Client: The target is a DUF305 domain-containing protein from Actinomycetota.

Target sequence: MASHLAGNPSAMLAVIADHLERYHEQIGDMVPHYQHDDQGDMINALVEAERSLRTAARLVRKASKTATPRH

Starting antibody Fv: VH: EVQLVESGGGVVQPGGSLRLSCAASGFTFSSYNMHWVRQAPGKGLEWVSVILGGSGDTYYADSVKGRFSISRDDSKNSLYLQMNSLRTEDTALYYCAKGQLHRDSELHQWYTYIDVWGQGTTVTVSS VL: QSVLTQPPSASGTPGQRVTISCSGSSSNIEDAGANWYQQLPGTAPKLLIYSNNKRPSGVPDRFSGSKSGTSASLAISGLQSEDEADYYCAAFDGIYRAVFGGGTKLTVL

Predicted structure:
């Protein structure tokens, strides 16, 4: 998959954005169902990671659209 | 049922110090990030500081960094704000505020917000 | 200067629909969503809308919120005299720092 996209930055960036979107969903689902208490450090870290991945996905997707060649 | 009650406000001269307290009840205090937010007379809301649940890591607004120190005692369900080197622009009503999280399961997204505020305690810095 | 931008005032007559806009950035409203607080005179702020469009228990359904990109909007339908208050949009920048708009004073004519 990656090798046939090497010369097409728009398509490579779109694939990366798709992975980042999947990763933030996976990280968000790993946050303990709730607010148990002795897990505050882990909860804060995972919520921040989920947000950072979501922001990265948005920016990579934007770059993919900007890099798209026009005919 | 969640209640936050601030105390320790008063009148001080510039350069003085005050320590604010907030007594929390109705929730597992140690699990939540806790904030101080202030409101100068006739003005809007200004975030001051947060202390995280668990780690106890602290973050400050630039306007108070180096002068204010937030702390918590989870065994007493209490939040504190030590205010040093006070200036006239620190005059405000100071609120204790509880952080909260919400999961949107359809969007697979976490949201953060403040869900409960105390009544506030007044700090006046004047010469 | 507030991090989020709101109009300083808004007005309407009883029964009308009023909207209050809020402008932020990618690092706050876009990524973290928007929240709204009502502050009645002489009282603490009260959560009105969280996570863009959710109402806590006890908030009437005539209050609604929305978000588009870096902007948020609060709508009040069926305006009532008791809605006269200051309204603040808010968001988090990351999970640690709350940021606020300058507030909108709503007058019910």

Consultant: Every structure and binding verdict here comes from computation, not from experiment.

Client: The first round is L:D31W, with each chain numbered sequentially, H: and L: marking heavy and light, and target residues unprefixed. What happens?

Consultant: L:D31, in CDR-L1, forms a salt bridge with R58, packs against and hydrogen-bonds to T55, and bonds to R54 through its own backbone. The replacement is disfavored by the calculation, so the start remains our reference, the design each round builds on. No reliable pose emerges, but a bulky, neutral indole probably cannot replace a small acid beside these arginines.

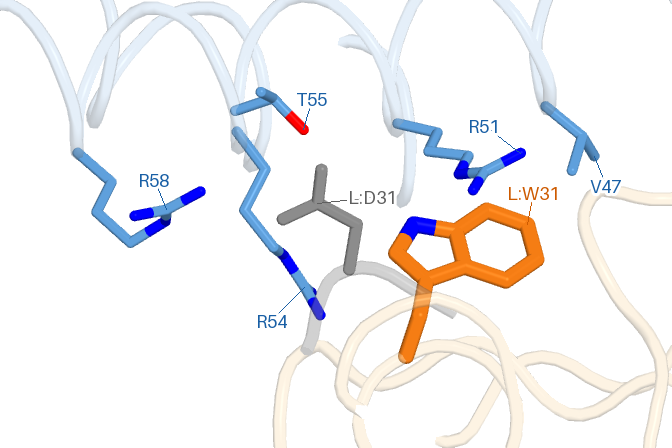
L:D31W with V47, R51, R54, T55 and R58, showing the old side chain in gray, the new in orange and target residues in blue. Throughout, dashed lines are the polar contacts of just the one model drawn; the text follows the consensus of the predictions, so the two can differ.

Client: What about H:G54N, L:E30Y and L:I95T together?

Consultant: H:G54 in CDR-H2 grazes G40 and D41, L:E30 pairs with R58, and L:I95 in CDR-L3 rests against N44, V47 and E48. The calculation has no real preference, and the reference stays. H:N54 meets G40, L:Y30 lies against R58 without the salt bridge, and L:T95 keeps only E48. H:N33 also loses its hydrogen bond to N44. Gains and losses may cancel.

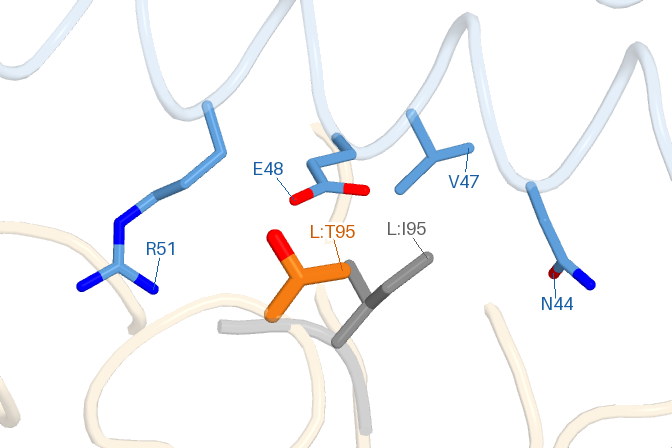
L:I95T with target N44, V47, E48 and R51.

Client: How do H:G53P, H:L101Y and H:Q109Y fare?

Consultant: The H:G53 backbone hydrogen-bonds to N44, while in CDR-H3, H:L101 touches V47 and H:Q109 touches R54. This set is favored by the calculation and becomes the reference. H:P53 sits against G40, H:Y109 keeps R54, and H:Y101 covers I43 and V47 while hydrogen-bonding to N44. H:W110 and L:Y96 gain contacts too. Tyrosine's ring and hydroxyl plausibly suit the mixed hydrophobic and polar patch around N44, though no replacement can be credited alone.

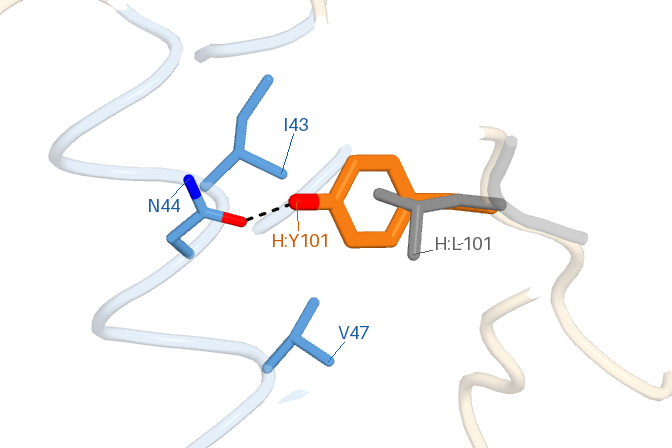
H:L101Y with target I43, N44 and V47.

Client: And H:R103P with L:E30D?

Consultant: H:R103 lies along G28 and D29, bonds to the backbone of E25 and G28, and makes a salt bridge with D29. L:E30 pairs with R58. The calculation disfavors the combination, so it is dropped. Neither new residue keeps a steady target contact, and L:S27 and L:D31 lose bonds to R51. Proline lacks arginine's charge and reach, and aspartate may be too short, so either could contribute.

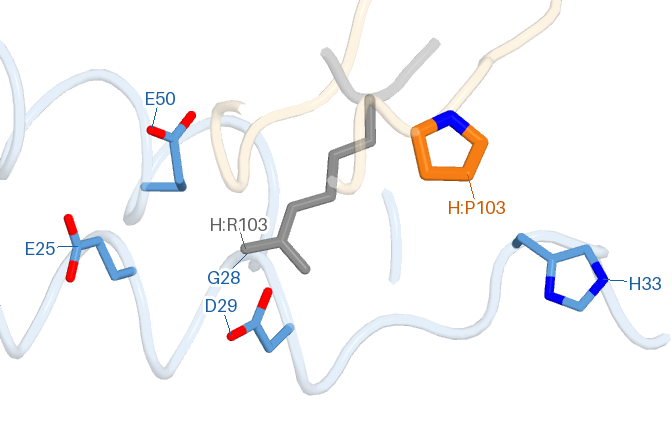
H:R103P with target E25, G28, D29, H33 and E50.

Client: What does L:S26F do?

Consultant: L:S26, in CDR-L1, only brushes R58. The result is about level, leaving the reference unchanged. The ring settles against R58, but L:E30 loses its hold on that arginine and L:D31 stops packing against T55. It looks like one contact traded for others.

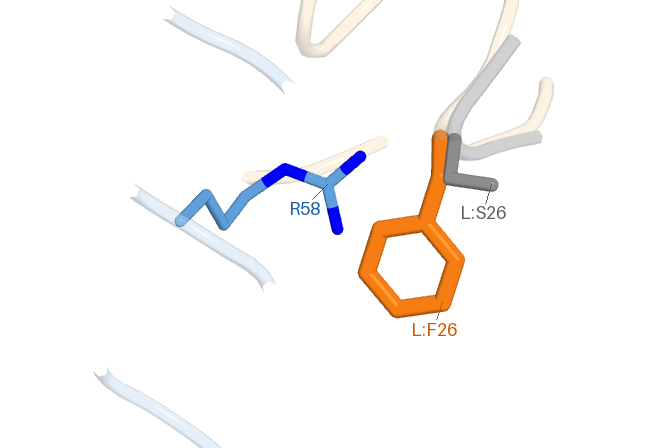
L:S26F beside target R58.

Client: And L:S26D at the same position?

Consultant: Starting from the same glancing contact with R58, this is neither favored nor disfavored, and serine stays. The aspartate packs against R58 and forms a salt bridge. Since L:E30 and L:D31 already pair with that arginine, another acid may add little.

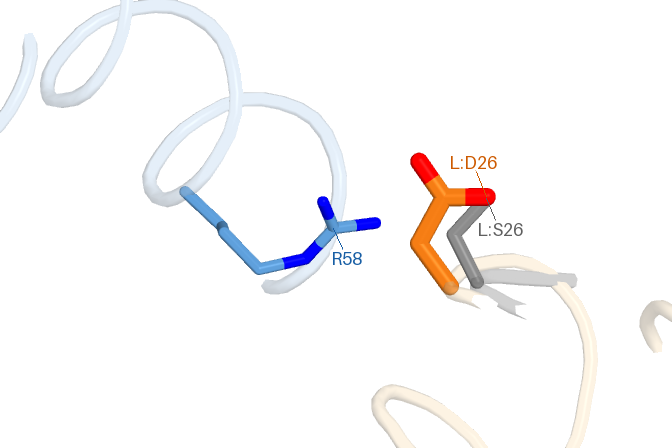
L:S26D beside target R58.

Client: Suppose we combine H:G54A and L:D31E?

Consultant: H:G54 skims D41. In this reference, L:D31 forms salt bridges with R51 and R58 and hydrogen bonds with R54 and T55. The pair is disfavored by the calculation and set aside. There is no trustworthy pose to inspect. Together with L:D31W, it suggests that aspartate's size matters as well as its charge, although the alanine may share the blame.

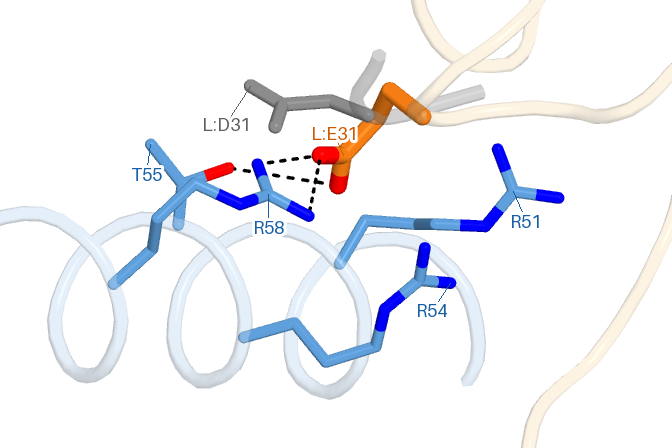
L:D31E with target R51, R54, T55 and R58.

Client: What comes of L:N28D?

Consultant: L:N28 sits in CDR-L1 without any lasting target contact. The calculation favors the replacement, which joins the reference. The aspartate makes no steady contact either, so contacts do not explain the gain. Longer-range attraction to the target's arginines, or an effect on loop shape, is possible.

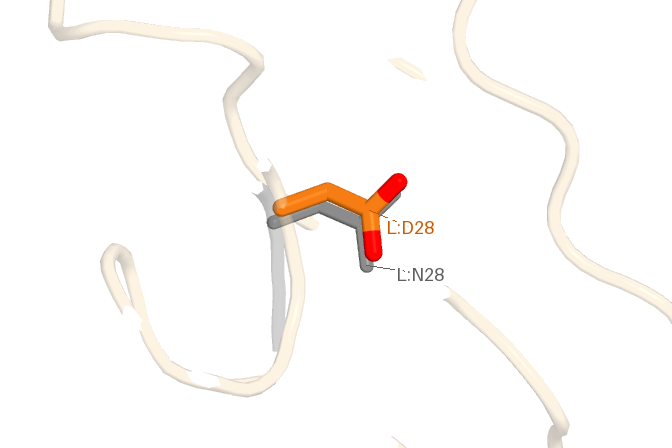
L:N28D, with no target residue close enough to draw.

Client: How about H:N33Y?

Consultant: H:N33, in CDR-H1, hydrogen-bonds to N44. Tyrosine here is strongly disfavored by the calculation, and we keep asparagine. The ring finds no stable partner, while H:P53 loses its packing with G40, H:Y101 with I43, and H:R103 with D29. Despite some new contacts elsewhere, the larger side chain seems both to forfeit the bond and to unsettle the heavy-chain loops.

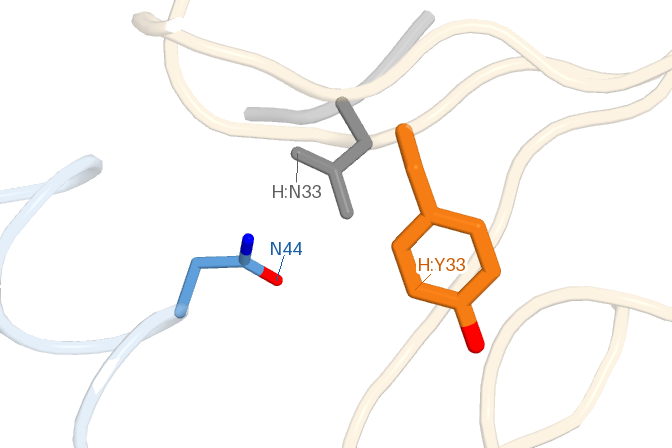
H:N33Y beside target N44.

Client: What of a round with H:N33Q, H:R103Y and H:Y109Q?

Consultant: Beforehand, H:N33 bonds to N44, H:R103 engages E25, G28 and D29, and H:Y109 leans on target H24 and R54. The calculation strongly disfavors this set, so none is kept. H:Q33 has no steady contact, H:Y103 retains packing but swaps the D29 salt bridge for a hydrogen bond, and H:Q109 reaches only R54. Both large setbacks remove H:N33, suggesting that even glutamine is a poor substitute, though this round does not isolate it.

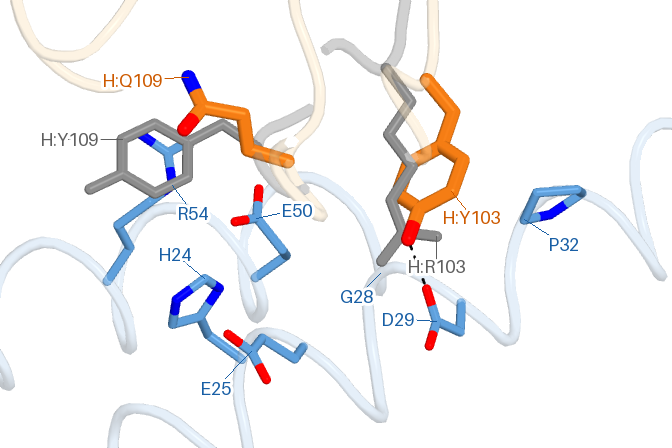
H:R103Y and H:Y109Q with target H24, E25, G28, D29, P32, E50 and R54.

Client: What happens with L:A32G?

Consultant: L:A32, in CDR-L1, makes only faint contact with R51. Glycine is favored by the calculation and carried forward. It is just as marginal a contact, but the L:F92 backbone now hydrogen-bonds to R51. Removing the methyl group may let that arginine settle against CDR-L3.

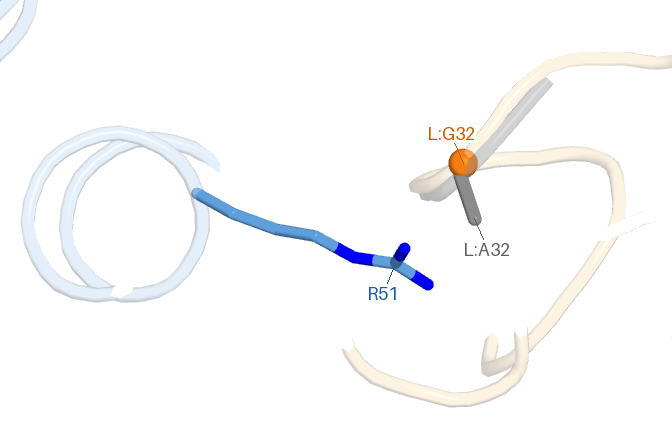
L:A32G beside target R51.

Client: And L:I95R?

Consultant: L:I95 spreads across N44, V47, E48 and R51. The calculation disfavors arginine, so isoleucine remains. L:R95 scarcely reaches E48 and forms no salt bridge, although L:Y96 gains a bond to the N44 backbone. A compact, branched side chain probably fits better than a long cation near R51, which agrees with threonine being tolerated in the earlier combination.

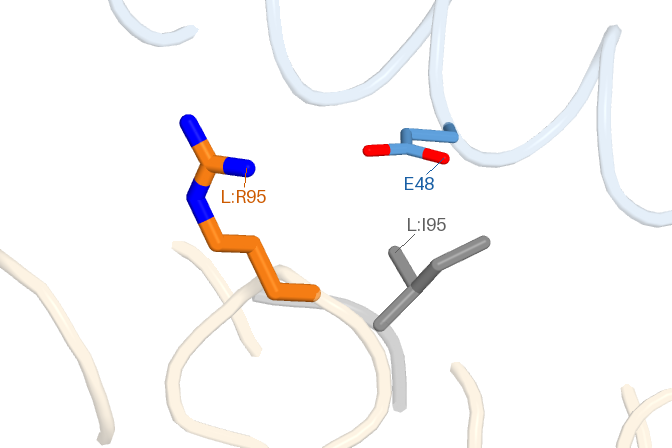
L:I95R beside target E48, with the old binder overlaid on the new pose.

Client: How does H:Y109Q fare alongside L:F92W?

Consultant: H:Y109 contacts target H24 and R54, and L:F92 bonds to R51 through its backbone. Together the replacements are disfavored, and the reference holds. L:W92 preserves the backbone bond, but H:Q109 loses target H24, and both H:R103 and H:W110 shed contacts. The tyrosine may help brace CDR-H3, though the two effects cannot be separated here.

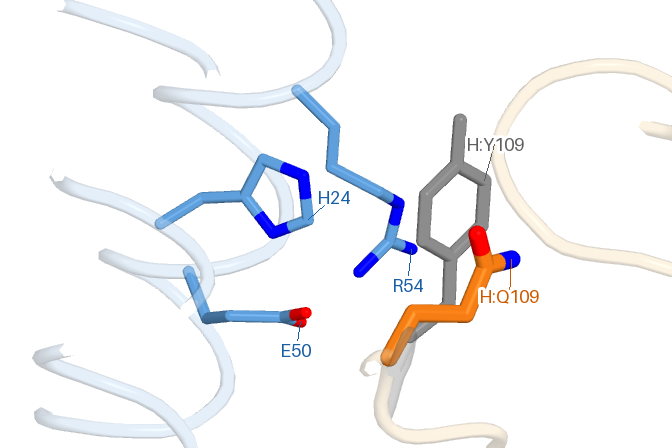
H:Y109Q with target H24, E50 and R54.

Client: What about H:Y101L, H:H108R and H:Y109Q?

Consultant: H:Y101 engages I43, N44 and V47, H:H108 lightly touches target H24, E25 and E50, and H:Y109 rests on target H24 and R54. This round is disfavored by the calculation and discarded. H:R108 gains salt bridges with E25 and D29, but H:R103 loses contacts with those same residues. H:L101 keeps only V47, and H:Q109 only R54. The arginines may compete, and the new charge pairs apparently fail to offset losing both tyrosines.

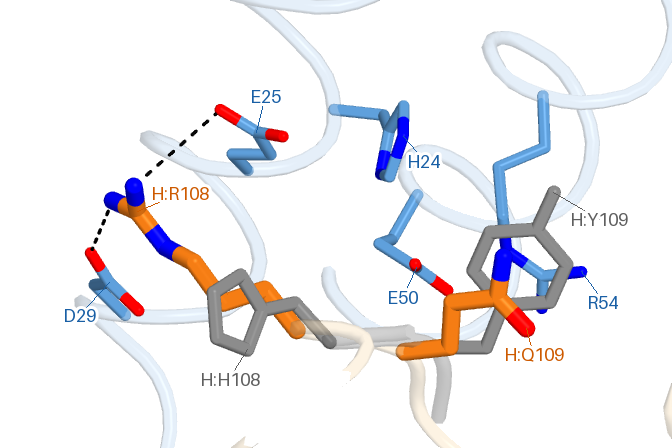
H:H108R and H:Y109Q with target H24, E25, D29, E50 and R54.

Client: And H:S31P with L:F92W?

Consultant: H:S31, in CDR-H1, touches and hydrogen-bonds to D38, while the L:F92 backbone bonds to R51. The calculation favors this pair, making it the reference. H:P31 packs against D38 without the hydrogen bond, and L:W92 keeps its bond. L:E30 loses its R58 salt bridge and L:I95 its N44 contact, so the contacts do not account for the gain. Proline might stiffen its loop, but neither replacement appears alone.

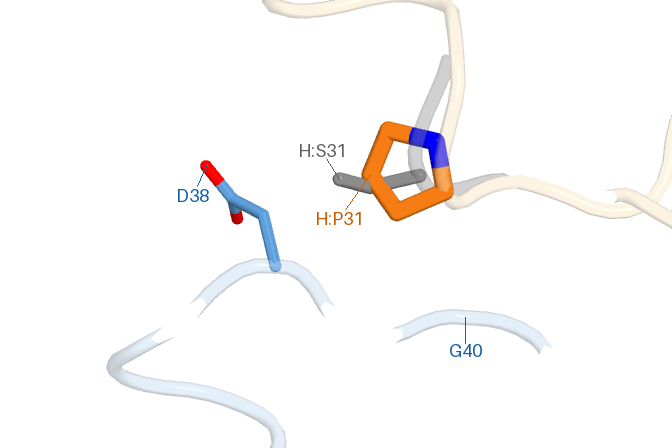
H:S31P with target D38 and G40.

Client: What do H:Y101H, H:R103N and H:H108S give?

Consultant: H:Y101 spans I43, N44 and V47, H:R103 holds E25, G28 and D29, and H:H108 grazes target H24, E25 and E50. The set is disfavored by the calculation and not adopted. H:H101 retains N44 and V47 but loses I43, H:N103 has no lasting contact, and H:S108 touches E25. Shorter reach and the missing D29 salt bridge are plausible causes.

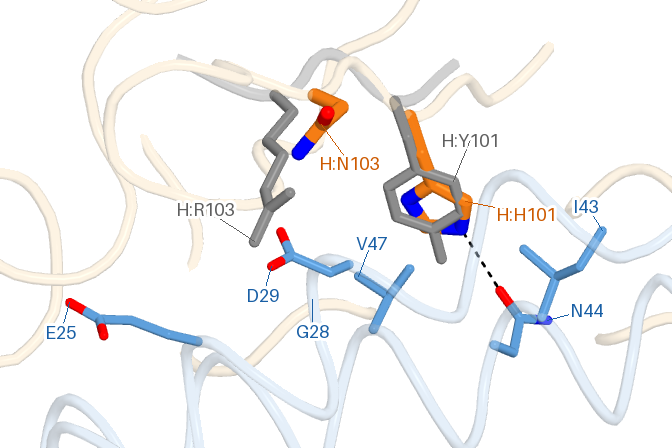
H:Y101H and H:R103N with target E25, G28, D29, I43, N44 and V47.

Client: Which design comes out best overall?

Consultant: The one carrying H:S31P, H:G53P, H:L101Y, H:Q109Y, L:N28D, L:A32G and L:F92W. It is strongly favored by the calculation over the start, and its interface is predicted with confidence.

Final design: VH: EVQLVESGGGVVQPGGSLRLSCAASGFTFSPYNMHWVRQAPGKGLEWVSVILPGSGDTYYADSVKGRFSISRDDSKNSLYLQMNSLRTEDTALYYCAKGQYHRDSELHYWYTYIDVWGQGTTVTVSS VL: QSVLTQPPSASGTPGQRVTISCSGSSSDIEDGGANWYQQLPGTAPKLLIYSNNKRPSGVPDRFSGSKSGTSASLAISGLQSEDEADYYCAAWDGIYRAVFGGGTKLTVL

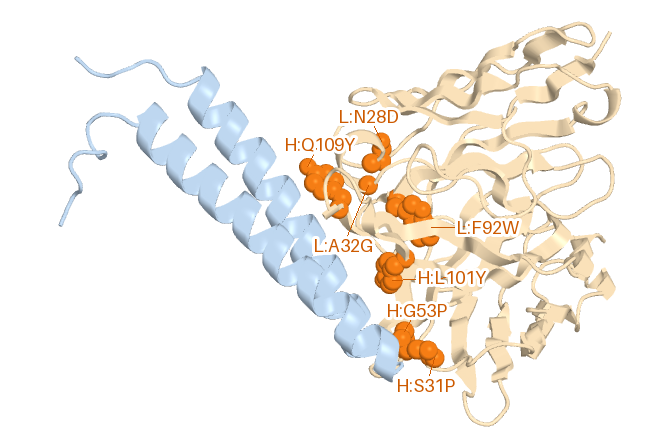
The final complex, with the target pale blue, the binder pale orange and side chains that differ from the start as orange spheres.

Client: So what does this target want from a binder?

Consultant: The predictions favor matching each part of a largely helical surface. Its basic side suits a short acid at L:D31, facing T55 and R58, plus light-chain backbone bonds to R51, apparently helped by the small L:G32. L:D28 is favored without steady contact. The acidic side, around E25 and D29, suits the long, positive H:R103.

Between them, the predictions favor the small amide of H:N33 at N44, branched L:I95 against V47 and E48, and H:Y101 across I43 and V47. H:Y109 adds aromatic packing with target H24 and R54. Support for these tyrosines, H:R103, L:W92 and the new prolines comes only from combined replacements. H:W110 packs broadly around V31 and V47, and L:Y96 bonds to E48, but neither is varied.

The predictions argue against enlarging H:N33 or L:D31, placing arginine at L:I95, or giving up H:R103 and those CDR-H3 tyrosines. An extra salt bridge to an already paired target residue brings no evident gain in predicted binding.